The target was an HNH endonuclease from Delftia, possibly a single domain of the protein, and the binder was a nanobody of 113 residues. Both chains are numbered sequentially, without an antibody numbering scheme.

Target sequence: MNEEIERLRTALDYDPETGLLRWTKSMVGKKRRGDIAGSREKAGYRKLICFGKTYFVHRVAWMLHYGEPPPKIIDHINGVRDDNRIANLRGCTDSQNNMNRRPRRSGHGLKGVTNLPDGRFMAHVTKEGRSYYGGYFHTREAAARAYDFLAITHFGEFARLNFPDQRPTGHKES

Starting nanobody: EVQLVESGGGVVQPGGSLRLSCVASRITVSSTAMAWYRQTPGNQRDWLATINTSGRIKYADSVKGRFTVSRDNAKNTVYLQMNSLRPEDTALYYCRDDYSGYWGQGTLVTVSS

Structure prediction before any mutation:
């Protein structure tokens, strides 16, 4: 495994902020230095062939970023399978990954997000009868992330988030 | 369950410094990759720095040279020393156990001129 990781490092570079792999040298099959490595496949993942072996980009990203073998399953937190930024990846068990269904919100919509007539989305939180506004956004997801930021600011460890996998670890008090 | 508790956030002037702490429970910080992230409203969480199991450290270009990660295994704690702070560093700062995906609660840093 360490030998495989070091071999991959000779050919590929990973940018954790963009989630992109790039070739560090020219390779067989029209792969030029600096080009983005990998192609999007039908299920939305990115794959590449390197040294005669097929890899998922997210697994190579893990190996290059941490210098360690990937876990059995790597989950894409926001559900976008070609978004391989390190913040969007986490390890998980087979049982966690087999819950690859609709978002964890069960189709009830995103918390603290209001659809506006002009097609934008507004983020807000209400605490003790006051509303705190998180702004206006062009996507439901961006507004939901803004809500999560507001909710953490106002409720701390007790905040119920749209993306709980990204929230602070908190205690429930009875 | 894994618990990560960040502290050390606050209000500082531009050019100032802060030291953030992340105390871990029910994991050993040296047995996983610990990382710092930050988030501004309406944006995704941005990766800042990682310290892996062997102690190797990587930084995002945006903070390289200004921020320093360290780990104290005896205290099961990871630190983020932030120097030369700028208004654009204002954010909610999180530590994360990157292998399991568990986050701390976040600590707010405000850099106001």
């Amino acid at each position: 495994m360490n030998e495989e990781i070091e071999r991959l490092r000779t050919a590929l570079d990973y940018d954790p902020e963009t989630g992109l792999l790039r070739w560090t040298k020219s390779m067989v099959g029209k792969k030029r230095r600096g080009d983005i490595a990998g192609s999007r496949e039908k299920a939305g993942y990115r794959k590449l062939i390197c040294f005669g072996k097929t890899y998922f980009v997210h697994r190579v990203a893990w190996m290059l970023h941490y210098g360690e073998p990937p876990p059995k399953i790597i989950d894409h937190i926001n559900g976008v399978r070609d978004d391989n930024r390190i913040a969007n990846l986490r390890g998980c068990t087979d049982s966690q990954n087999n819950m690859n269904r609709r978002p964890r919100r069960s189709g009830h919509g995103l918390k603290g997000v209001t659809n506006l007539p002009d097609g934008r989305f507004m983020a807000h939180v209400t605490k003790e009868g006051r509303s705190y506004y998180g702004g206006y956004f062009h996507t439901r997801e961006a507004a939901a992330r803004a809500y999560d930021f507001l909710a953490i600011t106002h409720f701390g460890e007790f905040a119920r988030l749209n993306f709980p996998d990204q929230r602070p670890t908190g205690h429930k008090e009875s | 369950e894994v618990q990560l508790v960040e502290s050390g956030g606050g209000v500082v002037q531009p050019g100032g410094s802060l030291r953030l702490s992340c105390v871990a429970s029910r994991i050993t910080v040296s047995s996983t990759a610990m990382a710092w992230y930050r988030q501004t409203p309406g944006n995704q969480r941005d990766w800042l720095a990682t310290i892996n199991t062997s102690g190797r450290i990587k930084y995002a270009d945006s903070v390289k040279g200004r921020f320093t990660v360290s780990r104290d295994n005896a205290k099961n704690t990871v630190y983020l020393q932030m120097n030369s702070l700028r208004p654009e560093d204002t954010a909610l700062y999180y530590c994360r156990d990157d292998y399991s995906g568990y986050w701390g609660q976040g600590t707010l840093v405000t850099v106001s001129s």

The site centred on a target helix bearing W62, H65 and Y66, followed by a loop containing E68. Beside it lay the stretch from R85 to G91, which ran through a short helix into a strand. The nanobody met this surface with all three CDRs and the framework residues Y37, Q44 and W47.

All structures and binding outcomes here were predicted by computer, and none was measured. Each variant was made from the best design so far, called the reference, and compared with it.

## Variant 1: G101P

The predicted binding of G101P was poorer than that of the reference. G101, in CDR3, had only grazed the target's R90, and the proline variant could not be placed reliably on the target. Proline restricts the backbone and removes its amide hydrogen, so the loop may have needed the freedom of glycine.

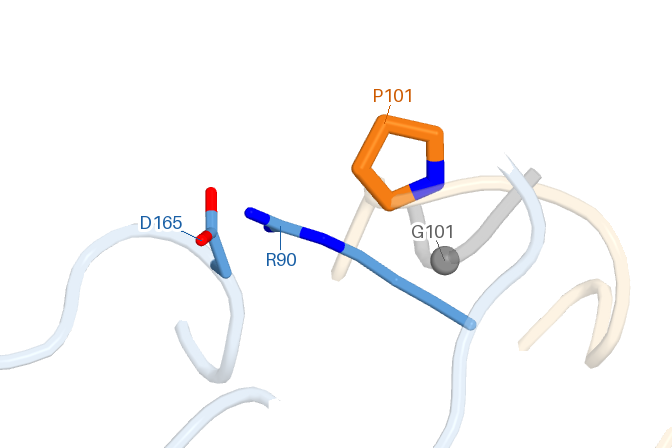
G101P overlaid on the reference pose near target R90 and D165, with the old side chain gray, the new one orange and target residues blue. Dashes in these pictures mark polar contacts in a single prediction; the description keeps to bonds found in a majority of the models.

## Variant 2: K58Q

With K58Q adopted, the target was expected to be held more weakly. K58, in CDR2, had made only glancing contact with the target's L64 and H65. Glutamine shortened the side chain and removed its charge, and no dependable pose emerged. So faint an original contact did little to explain the loss.

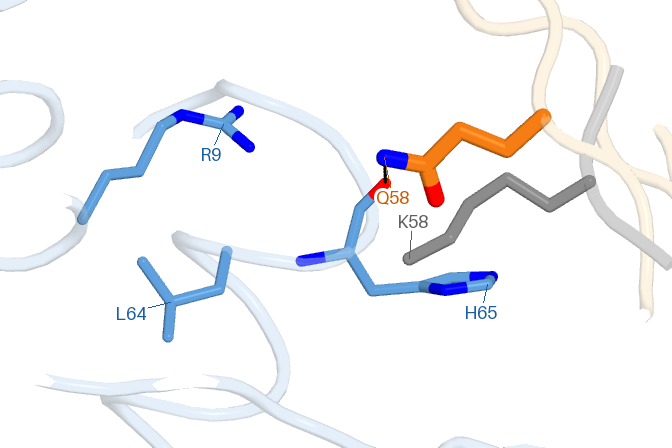
K58Q beside target R9, L64 and H65.

## Variant 3: R96K

As far as modelled binding went, R96K was detrimental. R96, in CDR3, had hydrogen-bonded to the backbone of the target's I86 and L89, whereas the lysine variant had no well-defined placement. Lysine kept the charge, but its single amino group probably could not bridge carbonyl oxygens as the broad guanidinium group of arginine did.

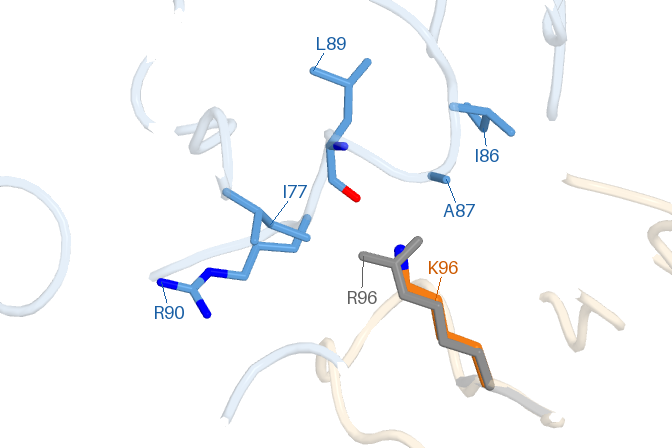
R96K superimposed on the reference pose, near target I86, A87 and L89.

## Variant 4: D98N

D98N was predicted to be unfavorable for binding. D98, in CDR3, had both rested against the target's Y66 and hydrogen-bonded to it. With asparagine, the arrangement of the complex became uncertain. The two side chains are nearly the same size, which suggested that the charged carboxylate, a stronger acceptor than an amide, was what mattered.

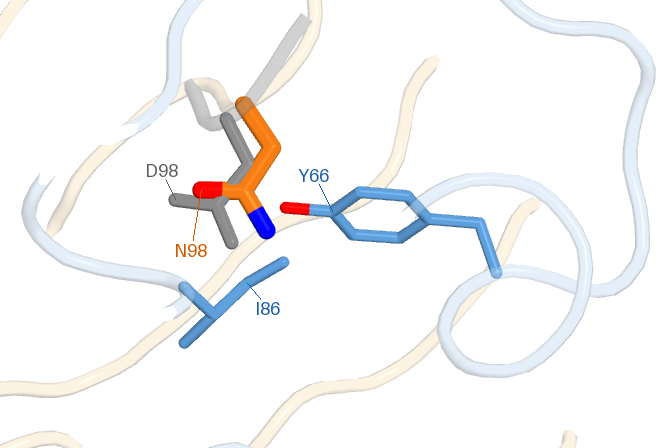
D98N laid onto the reference pose beside target Y66 and I86.

## Variant 5: Y99D

Placed in the reference, Y99D appeared unfavorable to computed binding. Y99, in CDR3, had packed against the target's W62, hydrogen-bonded to E68 and paired backbone to backbone with G91. The variant found no convincing pose. Aspartate could in principle keep the backbone bond, but it lacked the ring and would probably bring a negative charge toward E68.

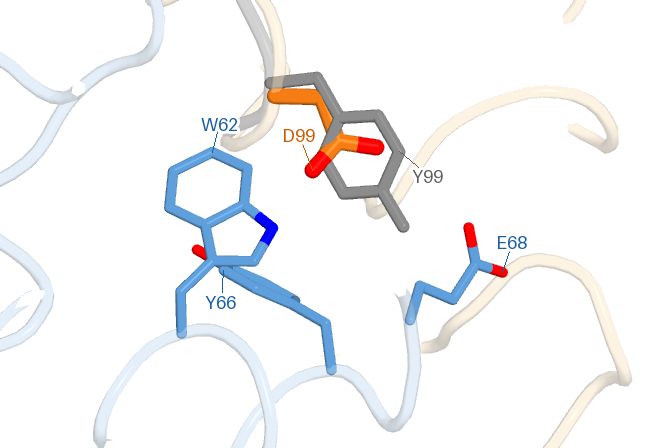
Y99D overlaid on the reference pose with target W62, Y66 and E68.

## Variant 6: K58M

With K58M in place, predicted binding was weaker than for the reference. Methionine kept much of the length of lysine, which had brushed the target's L64 and H65, yet the binder's position was left in doubt. Together with K58Q, this hinted that a flexible chain was insufficient without a basic tip.

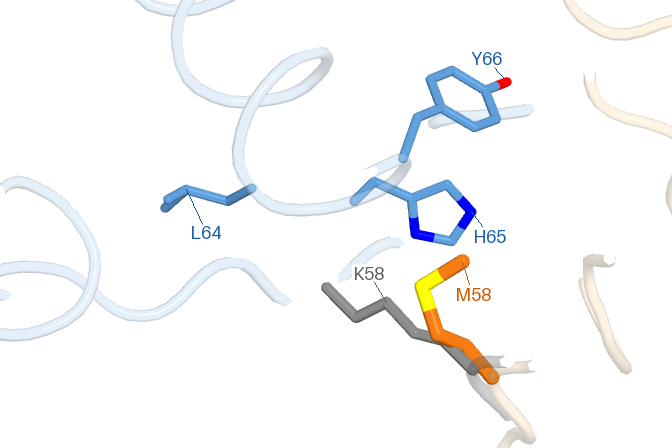
K58M next to target L64, H65 and Y66.

## Variant 7: R96L

R96L was computed to bind less well than the reference. Leucine has no side-chain donor to replace the hydrogen bonds from arginine to the backbone of the target's I86 and L89, and no reliable complex resulted. Although nonpolar target residues lay nearby, this spot seemed to call for a partner to their backbone oxygens.

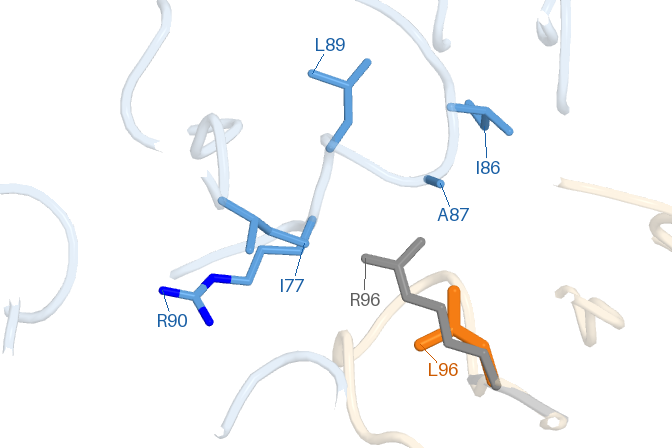
R96L superimposed on the reference pose among target I77, I86, A87 and L89.

## Variant 8: Y102S

Adopting Y102S was expected to loosen the hold on the target. Y102, at the end of CDR3, had made no persistent contact with the target, yet the serine variant lacked a trustworthy pose. The contacts offered no explanation, though the ring may have supported the loop itself.

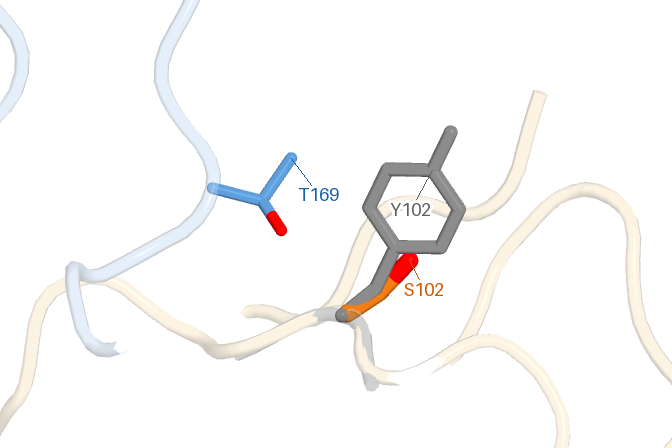
Y102S laid onto the reference pose, with target T169 shown.

## Variant 9: T50V

For predicted binding, T50V was beneficial. T50, in CDR2, had hydrogen-bonded to the target's H65 and packed against Y66. Valine, of similar shape but with a methyl in place of the hydroxyl, gave up the bond and kept the packing, and the pose shifted. A wholly nonpolar neighbor probably suited the Y66 ring better and was less costly to bury. T50V was carried forward into the new reference.

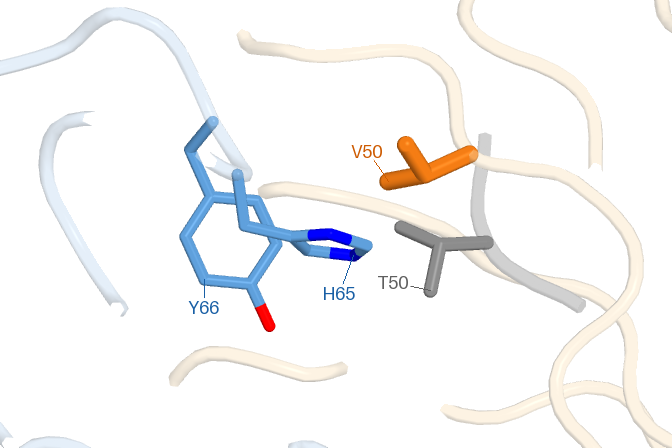
T50V beside target H65 and Y66.

## Variant 10: K58R

K58R was modelled as favorable for binding. Where lysine had scarcely reached the target's L64 and H65, arginine lay against H65 and hydrogen-bonded to both its backbone and its side chain. The pose shifted again. Greater reach and a flat group with several donors appeared to turn a marginal position into an anchor. The reference now carried T50V+K58R.

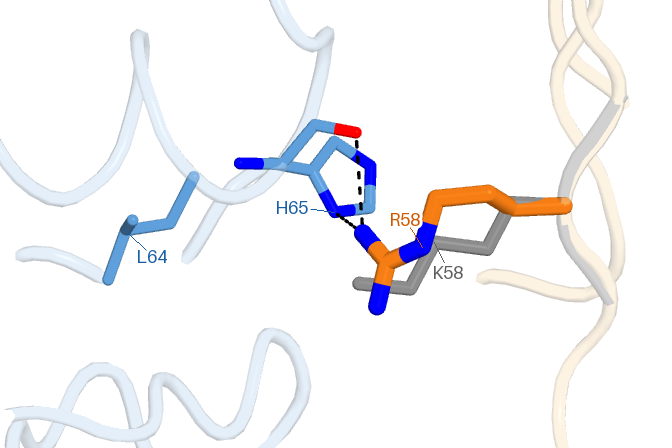
K58R near target L64 and H65, with the previous binder overlaid on the new pose.

## Variant 11: N52Y

In this reference, N52Y appeared strongly unfavorable to predicted binding. N52, in CDR2, had hydrogen-bonded to the backbone of the target's Y66, and by now also bonded to and packed against E68. The tyrosine variant could not be docked with any certainty. A large ring probably did not fit where a compact amide had met the end of the helix.

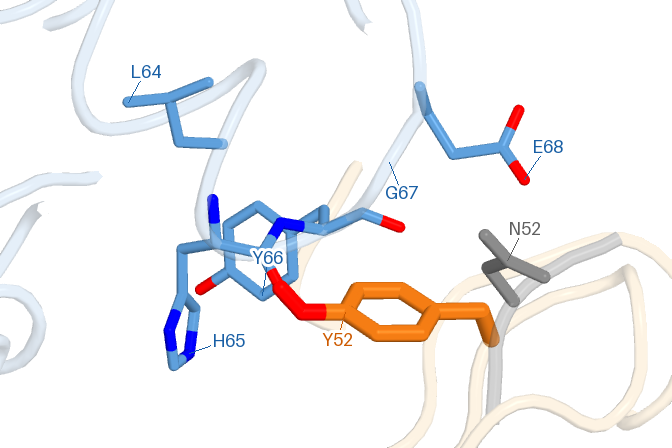
N52Y near target H65, Y66, G67 and E68.

## Variant 12: R96K

With R96K in place, this time alongside T50V+K58R, computed binding was much weaker than for the reference. R96 now bonded to the backbone of the target's A87 as well as I86 and L89, and also packed against A87. Lysine again left the pose unresolved, reinforcing the inference that this cluster of carbonyls needed more than a positive charge.

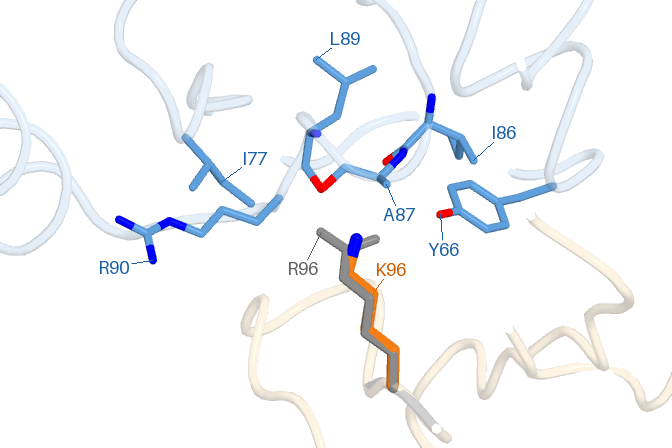
R96K overlaid on the reference pose beside target I86, A87, L89 and R90.

## Variant 13: R58Y

The predicted binding of R58Y fell far below that of the reference. Arginine had packed on the target's H65 and bonded to its backbone and side chain, while tyrosine gave no credible pose. A single hydroxyl on a rigid ring was presumably unable to reproduce both bonds.

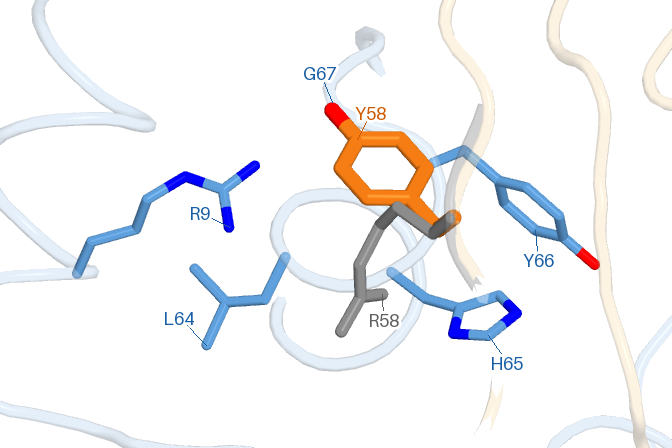
R58Y superimposed on the reference pose near target R9, L64, H65 and Y66.

## Variant 14: D98E

With D98E adopted, the target was expected to be held far more weakly. Glutamate kept the charge of the aspartate that had bonded to and packed against the target's Y66, but the complex was no longer well defined. The extra methylene probably displaced the carboxylate. Taken with D98N, this suggested that both charge and length mattered.

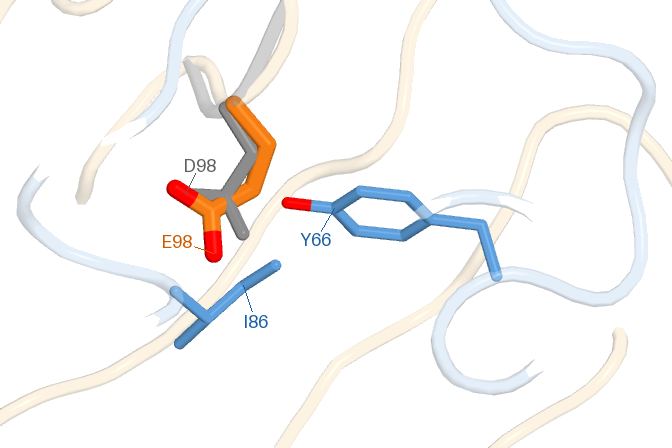
D98E laid onto the reference pose next to target Y66 and I86.

## Variant 15: R58L

In terms of modelled binding, R58L was severely detrimental. Leucine was shorter than arginine and could form neither of its hydrogen bonds to the target's H65, and the variant settled into no clear pose. As with methionine earlier, nonpolar surface alone seemed of little use here.

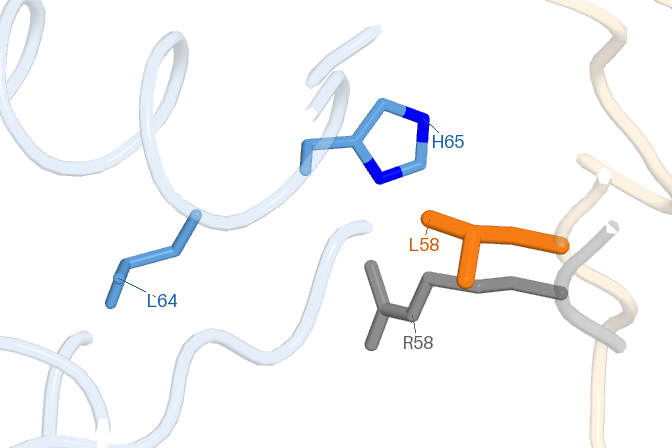
R58L beside target L64 and H65.

## Variant 16: R58F

R58F was predicted to be highly unfavorable for binding. Phenylalanine offered a flat face that might have replaced the packing of arginine on the target's H65, but it had no donors, and its placement was unreliable. Of all the residues tried at this position, only arginine improved on lysine, probably by combining reach with multiple hydrogen bonds.

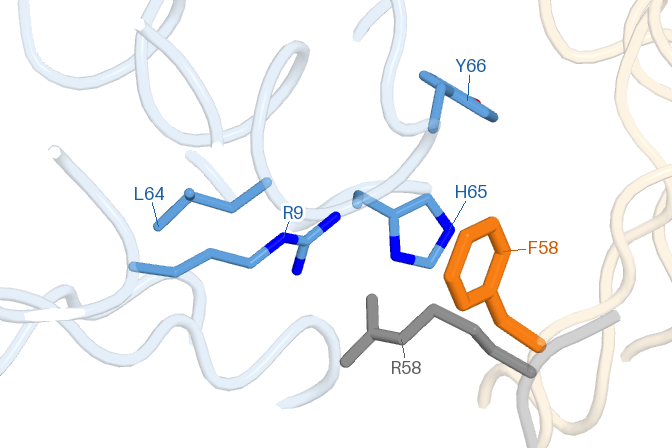
R58F near target R9, L64, H65 and Y66.

## Variant 17: N52F

Introduced into the reference, N52F appeared very unfavorable to computed binding. It removed the amide that had bonded to the target's E68 and the backbone of Y66, and no secure pose was found. Both aromatic substitutions had now fared badly, with or without a hydroxyl, pointing to excess bulk, loss of the amide, or both.

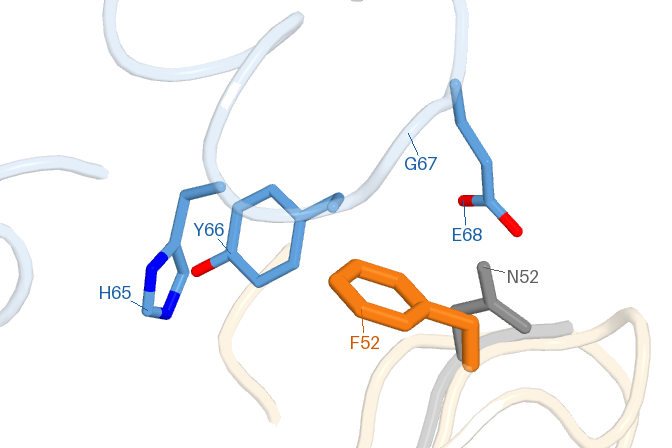
N52F overlaid on the reference pose along target H65, Y66, G67 and E68.

## Variant 18: A33I

With A33I in place, predicted binding was much stronger than for the reference. A33, in CDR1, had touched only the target's Y66, whereas isoleucine packed against W62, Y66 and E68. The larger branched side chain probably filled space that alanine had left open beside the two aromatic rings.

The pose shifted as well. The backbone of the binder's E1 gained a hydrogen bond to the target's D118, the backbone of R26 gained one to R120, and I27 came to rest on F137. Meanwhile the target's E68 lost its packing with N52 and its hydrogen bond to Y99. The improvement may therefore have owed something to the wider rearrangement. A33I was retained.

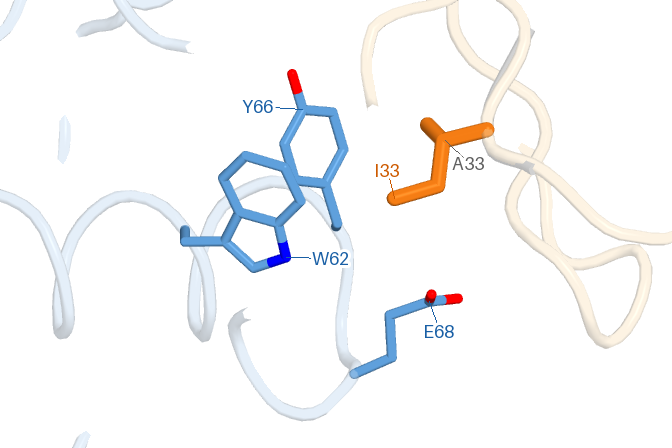
A33I with target W62, Y66 and E68, the previous binder being laid onto the new pose.

## The final design

The best design overall carried A33I+T50V+K58R. It was predicted to bind far better than the starting nanobody, and its interface was modelled with confidence.

Final nanobody: EVQLVESGGGVVQPGGSLRLSCVASRITVSSTIMAWYRQTPGNQRDWLAVINTSGRIRYADSVKGRFTVSRDNAKNTVYLQMNSLRPEDTALYYCRDDYSGYWGQGTLVTVSS

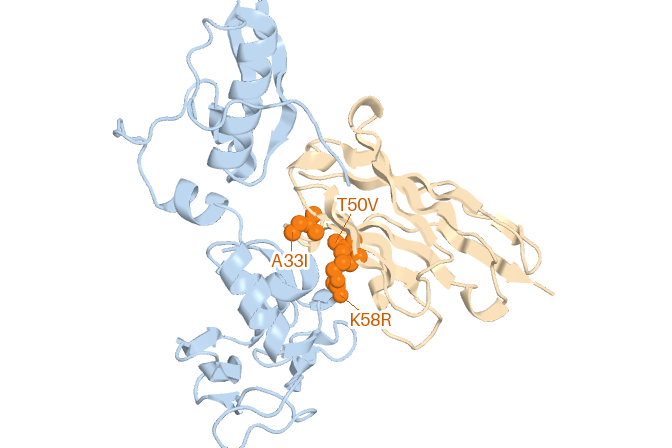
The whole final complex, with the target pale blue, the binder pale orange and the side chains that differ from the start as orange spheres.

## What the target asked of a binder

The predictions favored nonpolar packing around the target's W62 and Y66, supplied by isoleucine at binder position 33, valine at 50 and tyrosine at 99. Around this core they favored closely matched polar groups. Arginine at 58 engaged H65, and arginine at 96 served the backbone of I86, A87 and L89. Aspartate at 98 bonded to Y66, while the small amide of asparagine at 52 reached its backbone.

In the final model, the binder's Y37, W47 and W103 also packed around the target's I86 and A87, T53 bonded to E68, and CDR1 lay along Y136 to H138. These binder positions were never varied, so their preferences remained unknown.

The predictions argued against aromatic rings at 52 or 58, uncharged replacements at 58, leucine at 96 and aspartate at 99. Even conservative exchanges, to lysine at 96 or to asparagine or glutamate at 98, were disfavored. So were proline at 101 and serine at 102, although the original glycine and tyrosine made little or no contact with the target.